# Reading the interface of a minibinder and a PIN domain-containing protein

A glycine sits in one of the helices at this binding site. With no side chain to cover it, its backbone lies open to a partner, amid nonpolar side chains and a largely acidic border. The target is a PIN domain-containing protein, possibly just one domain of it, and the binder is a helical minibinder of 75 residues. All structures and binding effects here are predicted by computation, not measured in a laboratory.

Target sequence: MLDNQLVKMAEKYYVDTSIWMDLLEDRKGYNNEPLGDFALKLFSSIKAKKSTLIISDLLVRELEGYYSLEEINGMMLPFQKIIEKVFATKEQRIEARKIAEERNLPPGDCLHAILSRDHNFILITRDKDFRLLDDISSHHKPEELI

Starting binder: QLEELREELRELIREILEALRRLARSLEERLERLEDDDDGDDDDREDPKRRRRILRRMMKLYKLEIKELLKELRQ

The glycine is target G74, and binder Y62 hydrogen-bonds to its backbone. Y62 belongs to helix 2, which makes most of the starting contacts, while helix 1 lies along one side of the site. Each variant carries replacements in the binder and is compared with the reference, the best design up to that point.

## Helix 2 and the center of the site

Briefly, what does L23I/R45I/R51F/L61A do to binding?

Result: It is predicted to impair it greatly, and the starting design remains the reference. No reliable pose emerges, so only the old contacts offer clues. Binder R51 forms a salt bridge with target E71, which phenylalanine cannot do, and L61 covers target L23, which alanine may be too short to reach. Binder L23 lies against target E70 and E71, while R45 is peripheral. The loss cannot be assigned to one replacement.

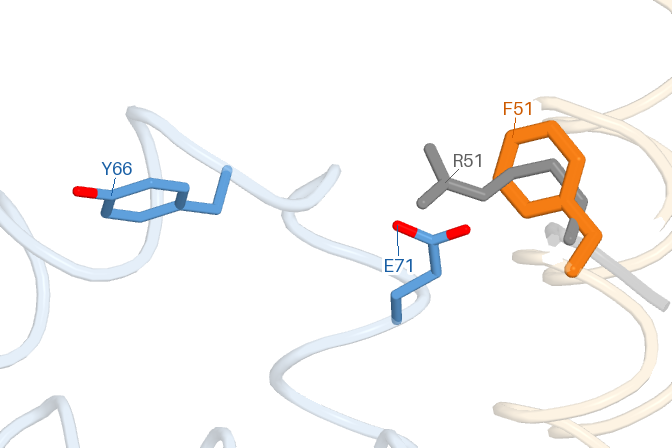
R51F near target Y66 and E71, with the old side chain in gray, the new one in orange and target residues in blue. Each close-up shows one of several predicted models, with close polar atoms joined by dashes; the text counts only contacts that most of the models share.

Would the Q1L/R50T/M58L/L61M variant hurt the binder's grip on the target?

Result: No, it is predicted to improve it, and all four replacements pass into the new reference. L58 keeps the methionine's contact with target L24 but exchanges target E71 and G74 for M75. M61 still covers target L23. T50 gives up a salt bridge with target E25, and position 1 stays clear of the target. A better nonpolar fit is a plausible explanation, though no replacement is tested alone.

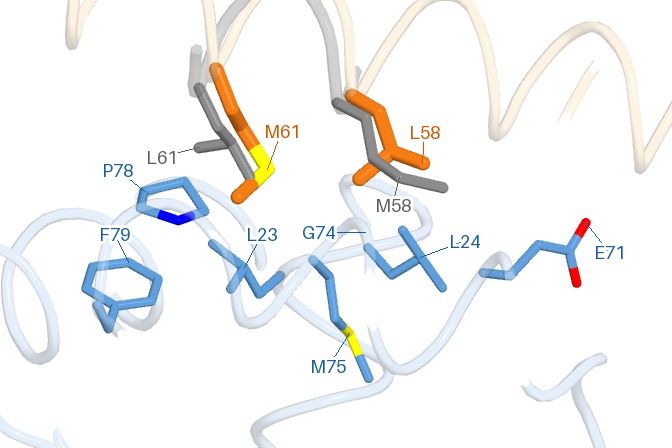
M58L and L61M among target L23, L24, G74, M75 and F79.

Does L12M/R45E/R51Q/M61I compromise binding?

Result: No, predicted binding is about the same, and the reference stays. I61 covers target L23 as methionine does, and binder M12 and E15 settle against target L77. Meanwhile, E45 loses touch with target Y66, and Q51 only grazes target E71, with no salt bridge. Either that bridge is dispensable or the gains offset its loss.

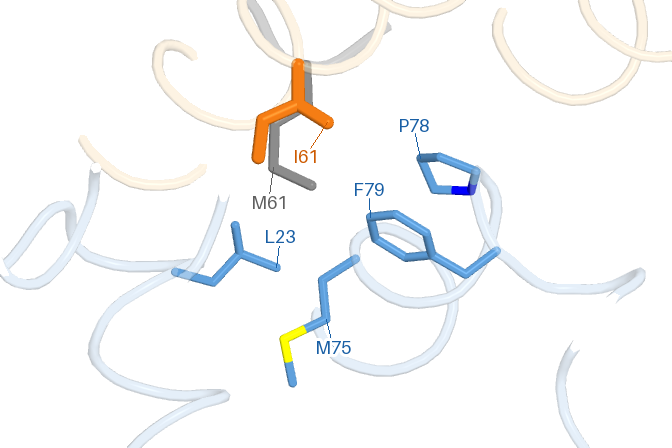
M61I beside target L23, M75, P78 and F79.

Is the S26A/R51K/R57Q/Y62H variant a poorer binder than the reference?

Result: Yes, it is predicted to be poorer and is set aside. K51 preserves the salt bridge with target E71, and H62 preserves the hydrogen bond to target G74. Neutral Q57 still bonds to the backbone of target L23, but loses the arginine's salt bridge with target D26 and its bond to the backbone of target G36. That is a likely cost, although helix 1 also loosens: A26 leaves target E70, and links to target E71, Q80 and K81 disappear.

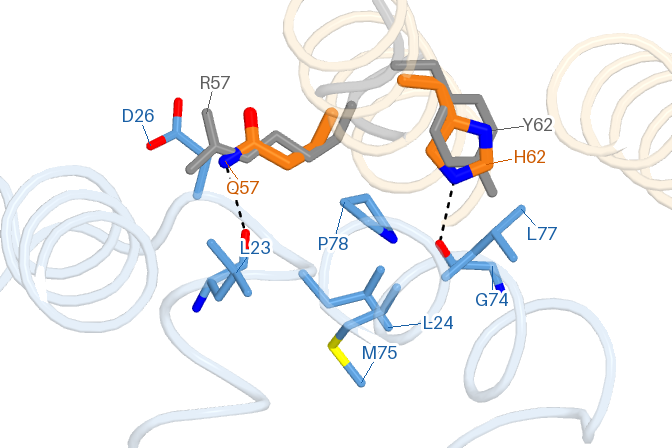
R57Q and Y62H with target L23, L24, D26, G74 and P78.

Does E15Q/R53Q/L58F/Y62P help or hurt?

Result: It hurts badly in the prediction, leaving no trustworthy pose. Proline lacks the backbone NH that a helix needs, and at position 62 it also removes the ring that rests on target G74 and P78. F58 may crowd target L24 and M75. The glutamines could also alter hydrogen bonds from binder E15 to target Q80 and from binder R53 to the backbone of target E25.

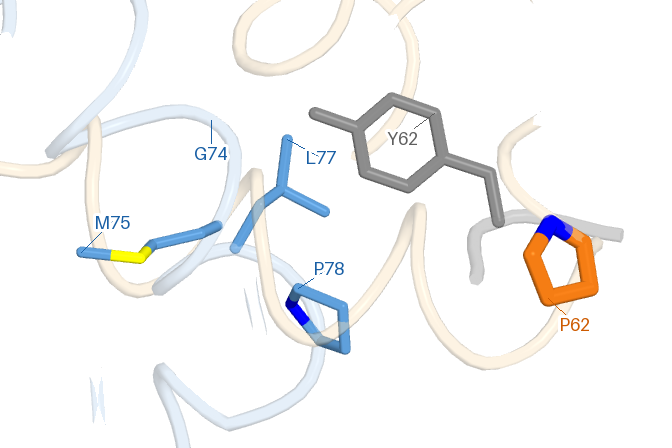
Y62P near target G74, M75, L77 and P78, with the variant laid onto the reference pose.

Would R45Q/R51V/R57H/Y62F hurt how this binder sticks to the target?

Result: Yes, a large loss is predicted, and the binder cannot be placed with confidence. Phenylalanine lacks the hydroxyl with which Y62 can bond to target G74. Histidine is shorter than R57 and usually neutral, a poor match for target D26. V51 cannot pair with target E71, and Q45 changes a contact with target Y66. Losing several polar links together may be too much.

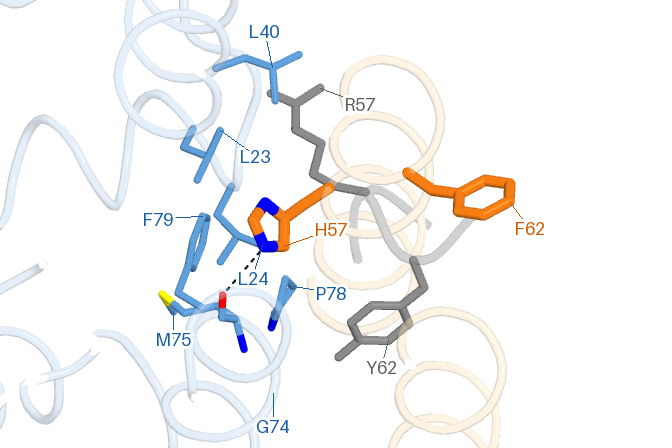
R57H and Y62F near target L23, L24, L40, G74 and P78.

## The charged flanks

Briefly, how does R22M/E65D affect binding?

Result: It impairs predicted binding severely, and no dependable pose is found. In the reference, binder R22 only brushes target E70, whereas E65 pairs with target K47 and leans on target P78. Aspartate keeps the charge but is one carbon shorter and less favorable in a helix. Reach may therefore matter here, though R22M could contribute.

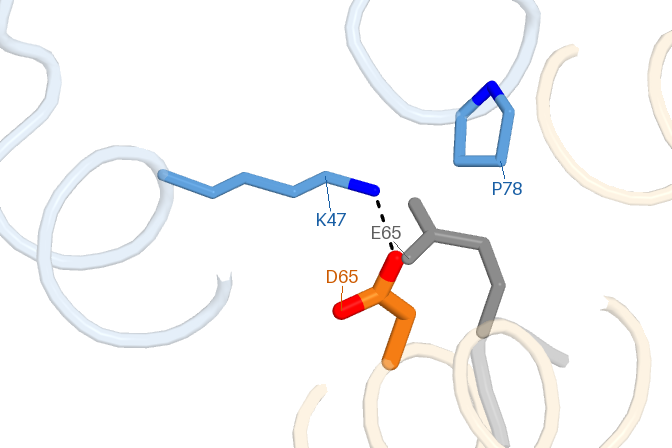
E65D beside target K47 and P78.

Would the E8P/L12N variant loosen the binder's hold?

Result: Yes, it is expected to weaken binding. P8 loses the salt bridge with target K81, and N12 loses a faint contact with target L77. The pose shifts: helix 1 lets go of target E70, E71 and Q80, while helix 2 gains contacts with target E25, D26 and L40. Proline and asparagine both suit helices poorly, so a disturbed helix 1 may matter more than the missing bridge.

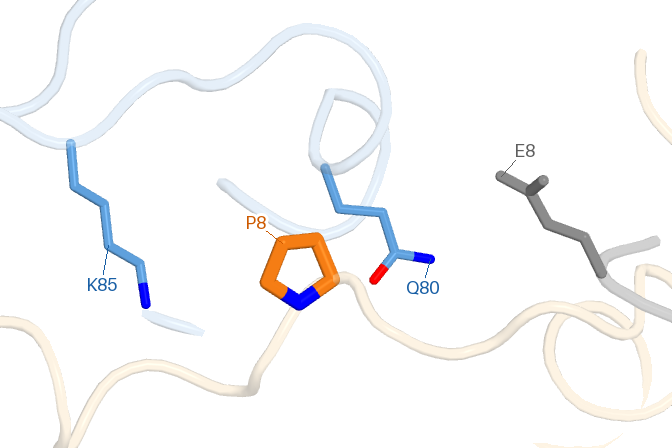
E8P near target Q80 and K85, with the old binder laid onto the new pose.

Is binding compromised by A19L/R57V?

Result: Yes, heavily in the prediction, with no credible pose. Binder R57 lies along target L24 and uses its charged tip to engage target D26 and the backbone of target L23 and G36. Valine has neither the length nor the polar groups for this. Leucine also adds bulk at position 19, where alanine just reaches target L77.

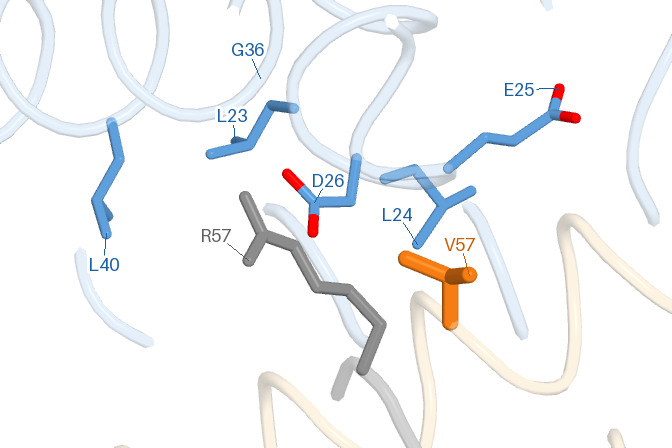
R57V near target L23, L24, D26 and G36, with the variant laid onto the reference pose.

Does the L23R/R57L variant bind more poorly than the reference?

Result: Yes, far more poorly by prediction, and its placement is uncertain. Leucine at 57 could offer nonpolar contact but cannot replace the arginine's hydrogen bonds or charge. Arginine at binder position 23 might seem suited to nearby target E70 and E71, yet any benefit fails to rescue the pair.

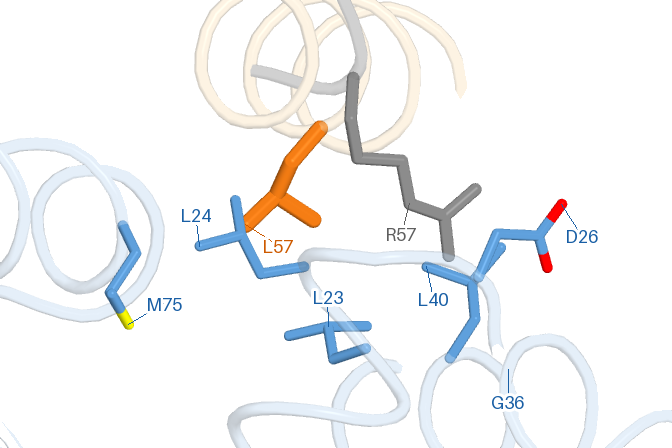
R57L among target L23, L24, D26, G36 and L40.

## Helix 1 and the binder's periphery

Does A19N/L23T help or hurt?

Result: It is predicted to hurt. Binder L23 rests against target E70 and E71, while the smaller threonine only skims E70. N19 trades alanine's light touch on target L77 for equally light ones on target E70, N73 and G74. Neither polar side chain finds a steady hydrogen bond, and both favor helices less than the residues they replace, which may explain the decline.

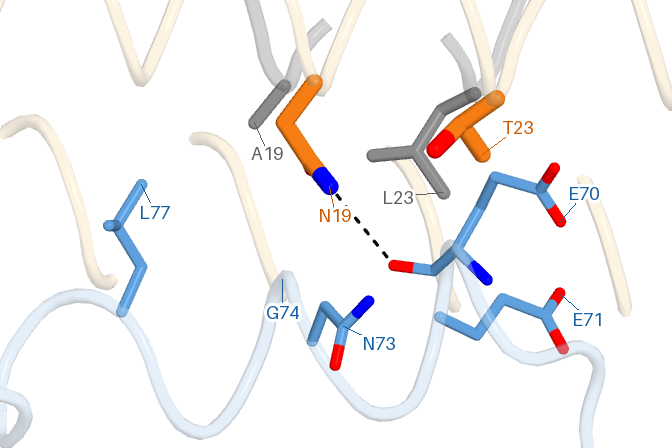
L23T and A19N facing target E70, E71, N73, G74 and L77.

Would R22K/L23F make the binder stick less well?

Result: Yes, it is predicted to stick much less well. K22 loses a marginal contact with target E70. F23 touches target E71 but no longer E70, and binder I54 loses its own contact with target E71. The rigid ring may disturb how the helices sit together, but these modest changes do not fully explain so large a drop.

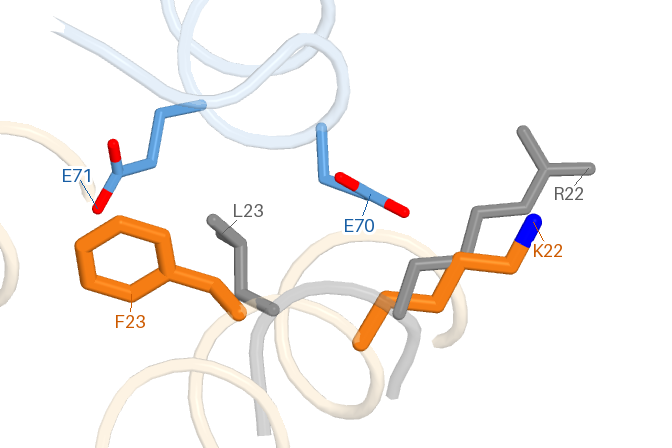
L23F and R22K beside target E70 and E71.

Briefly, what does L5E/R52I mean for binding?

Result: It improves predicted binding, and both replacements join the reference. Neither position has a lasting contact with the target, before or after. Binder E8 even loses its salt bridge with target K81, and binder L23 loses its contacts with target E70 and E71, so those links appear dispensable. The contacts do not explain the gain, and an effect on the binder's own fold is only a possibility.

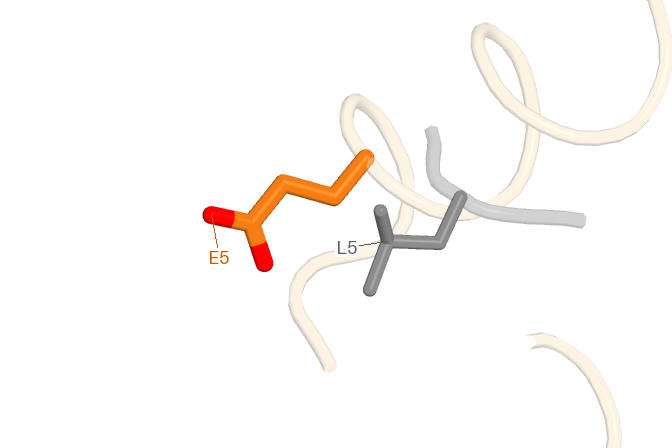
L5E, with the old binder laid onto the new pose and no target residue close enough to be drawn.

## The nonpolar patch and its polar border

Would the I54E/L58Y/Y62F/E72N variant weaken the binder's grip?

Result: Yes, the predicted weakening is large, and no convincing pose remains. Binder I54 nestles among target L24, Y67 and E71, so glutamate there would put a negative charge in a partly nonpolar pocket beside another acid. Y58 may be too bulky for target L24 and M75, and F62 cannot hydrogen-bond to target G74 through its side chain. Binder E72 has no regular partner to lose.

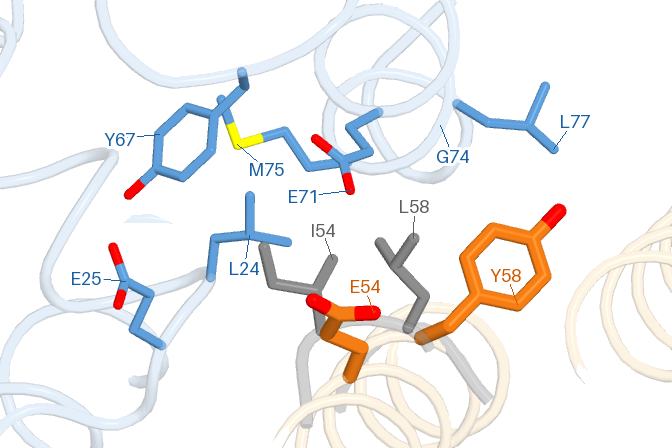
I54E and L58Y near target L24, Y67, E71 and M75, with the variant laid onto the reference pose.

Does L12F/E15L/L58M/L64E compromise binding?

Result: No, predicted binding is roughly intact, and the reference is kept. M58 retains target L24 and M75 and adds G74, suggesting that either methionine or leucine fits. F12 extends from target K81 to Q80, while L15 swaps a hydrogen bond to target Q80 for contact with target L77. E64 loses a slight touch on target L40. Binder M61 also reaches target F79, and binder E72 pairs with target K50, without a net benefit.

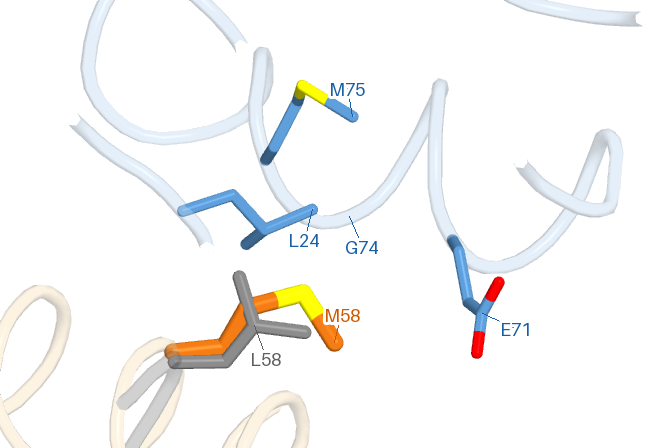
L58M among target L24, E71, G74 and M75.

Is the R51F/R57Q variant a poorer binder than the reference?

Result: Yes, it is modelled as a far poorer one. F51 loses the salt bridge with target E71 and hardly meets it, and binder I54 slips off that residue too. Q57 again keeps its bond to target L23 but loses the bridge to target D26 and the bond to target G36. New contacts with target E25 and F79 do not compensate. Because a variant with R51Q holds steady, position 57 is the stronger suspect, though a ring at 51 may add to the cost.

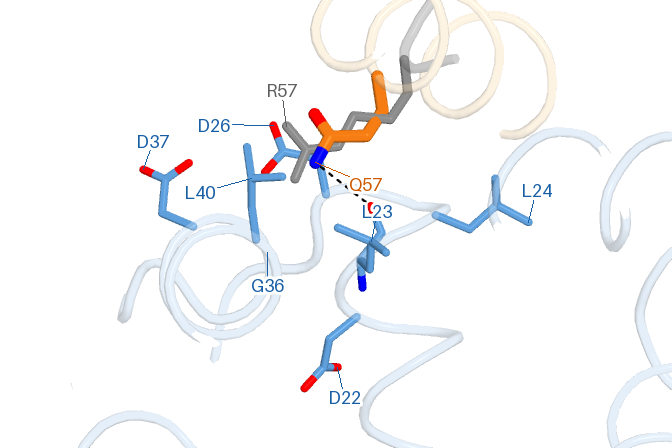
R57Q near target L23, L24, D26, G36 and D37.

Does R51M/R53K/E65D/E72L help or hurt?

Result: It hurts greatly in the prediction, which yields no settled pose. M51 cannot form a salt bridge with target E71. K53 and D65 keep their charges but change the geometry available for pairing with target E25 and K47, respectively. Position 72 makes no consistent contact in the reference. Both variants containing E65D fare very poorly, which casts suspicion on it without isolating it.

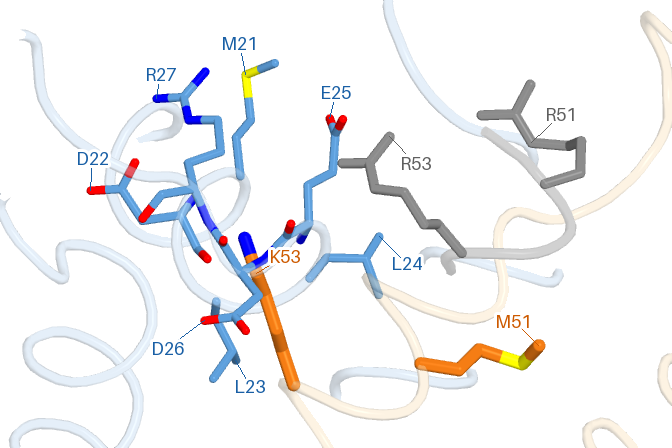
R51M and R53K, with target L24, E25 and D26 drawn and the variant laid onto the reference pose.

Would A19Y/E65Y hurt how the binder sticks?

Result: Yes, it is predicted to hurt. Y65 lies against target L77 and P78 and hydrogen-bonds to target Q80, but gives up the salt bridge with target K47. Y19 leaves target L77 and just grazes target E70. Elsewhere, binder R51 lies less closely against target E71, binder R57 gains a bridge to target D37, and binder T50 and I54 meet target E25. The new contacts apparently cannot offset the missing charge pair, the bulk at 19, or both.

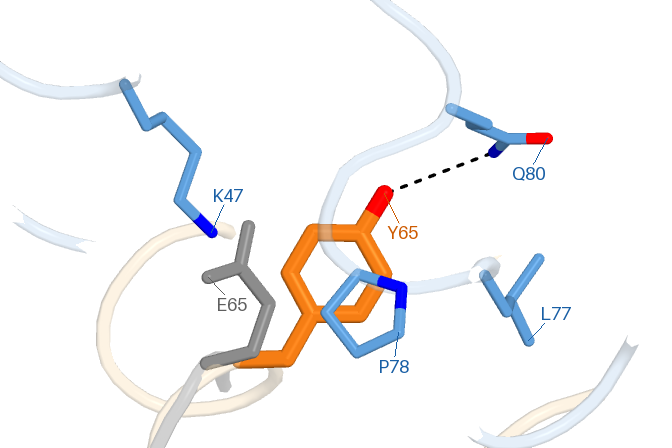
E65Y with target K47, L77, P78 and Q80.

Briefly, what does R53N/I54R/L58Y/Y62V do to binding?

Result: It is predicted to impair it sharply, with no reliable placement. N53 lacks the charge to pair with target E25. R54 and Y58 bring large polar side chains against target L24, where compact nonpolar ones sit in the reference. V62 removes both the hydrogen bond to target G74 and the ring that covers target L77 and P78. Any of these could contribute.

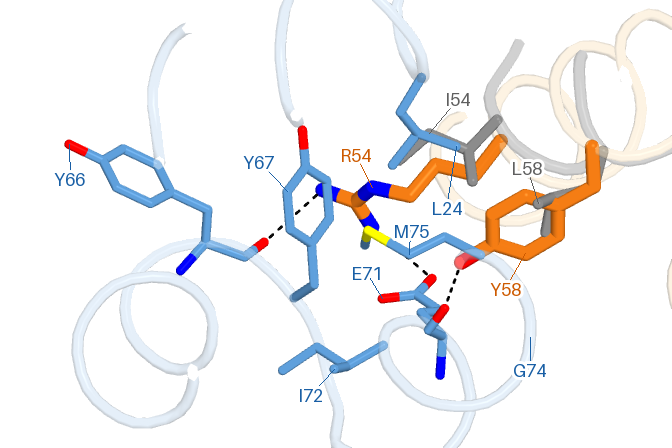
I54R and L58Y among target L24, Y67, E71, G74 and M75.

## The whole complex

The best design overall combines Q1L/R50T/M58L/L61M with L5E/R52I. It is predicted to bind far better than the starting design, and its interface is modelled with confidence.

Final binder: LLEEEREELRELIREILEALRRLARSLEERLERLEDDDDGDDDDREDPKTRIRILRRLMKMYKLEIKELLKELRQ

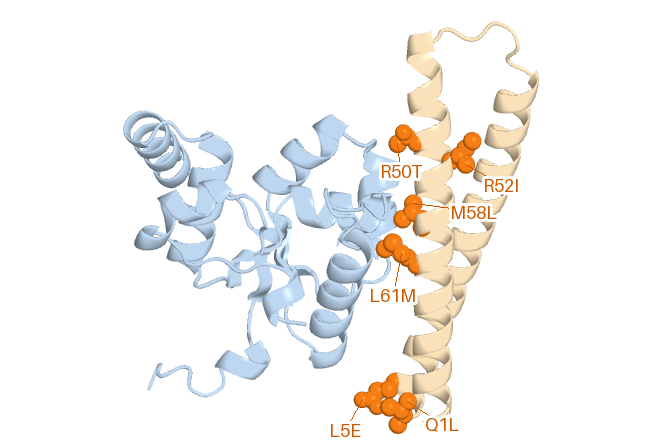
The final complex, with the target in pale blue, the binder in pale orange and side chains that differ from the start as orange spheres.

## What this target wants

The predictions favor a helix that lays nonpolar side chains over target L23, L24 and M75. That means isoleucine at binder position 54, leucine or methionine at 58, and methionine or perhaps isoleucine at 61. Tyrosine at 62 adds a ring over target L77 and P78 and a hydrogen bond to the backbone of target G74.

Around this patch, they favor long, charged side chains. Binder R57 pairs with target D26 and bonds to the target backbone, and every variant that replaces it fares worse. Binder E65 pairs with target K47, R53 with target E25, and R51 with target E71, although a variant with glutamine at 51 holds steady. On helix 1, positions 12 and 15 tolerate some change, while alanine at 19 and leucine at 23 are best retained.

The predictions disfavor proline within the helices, charge at 54, aromatic rings at 58 and aspartate at 65. Since every variant combines replacements, these preferences are inferences from patterns across the variants.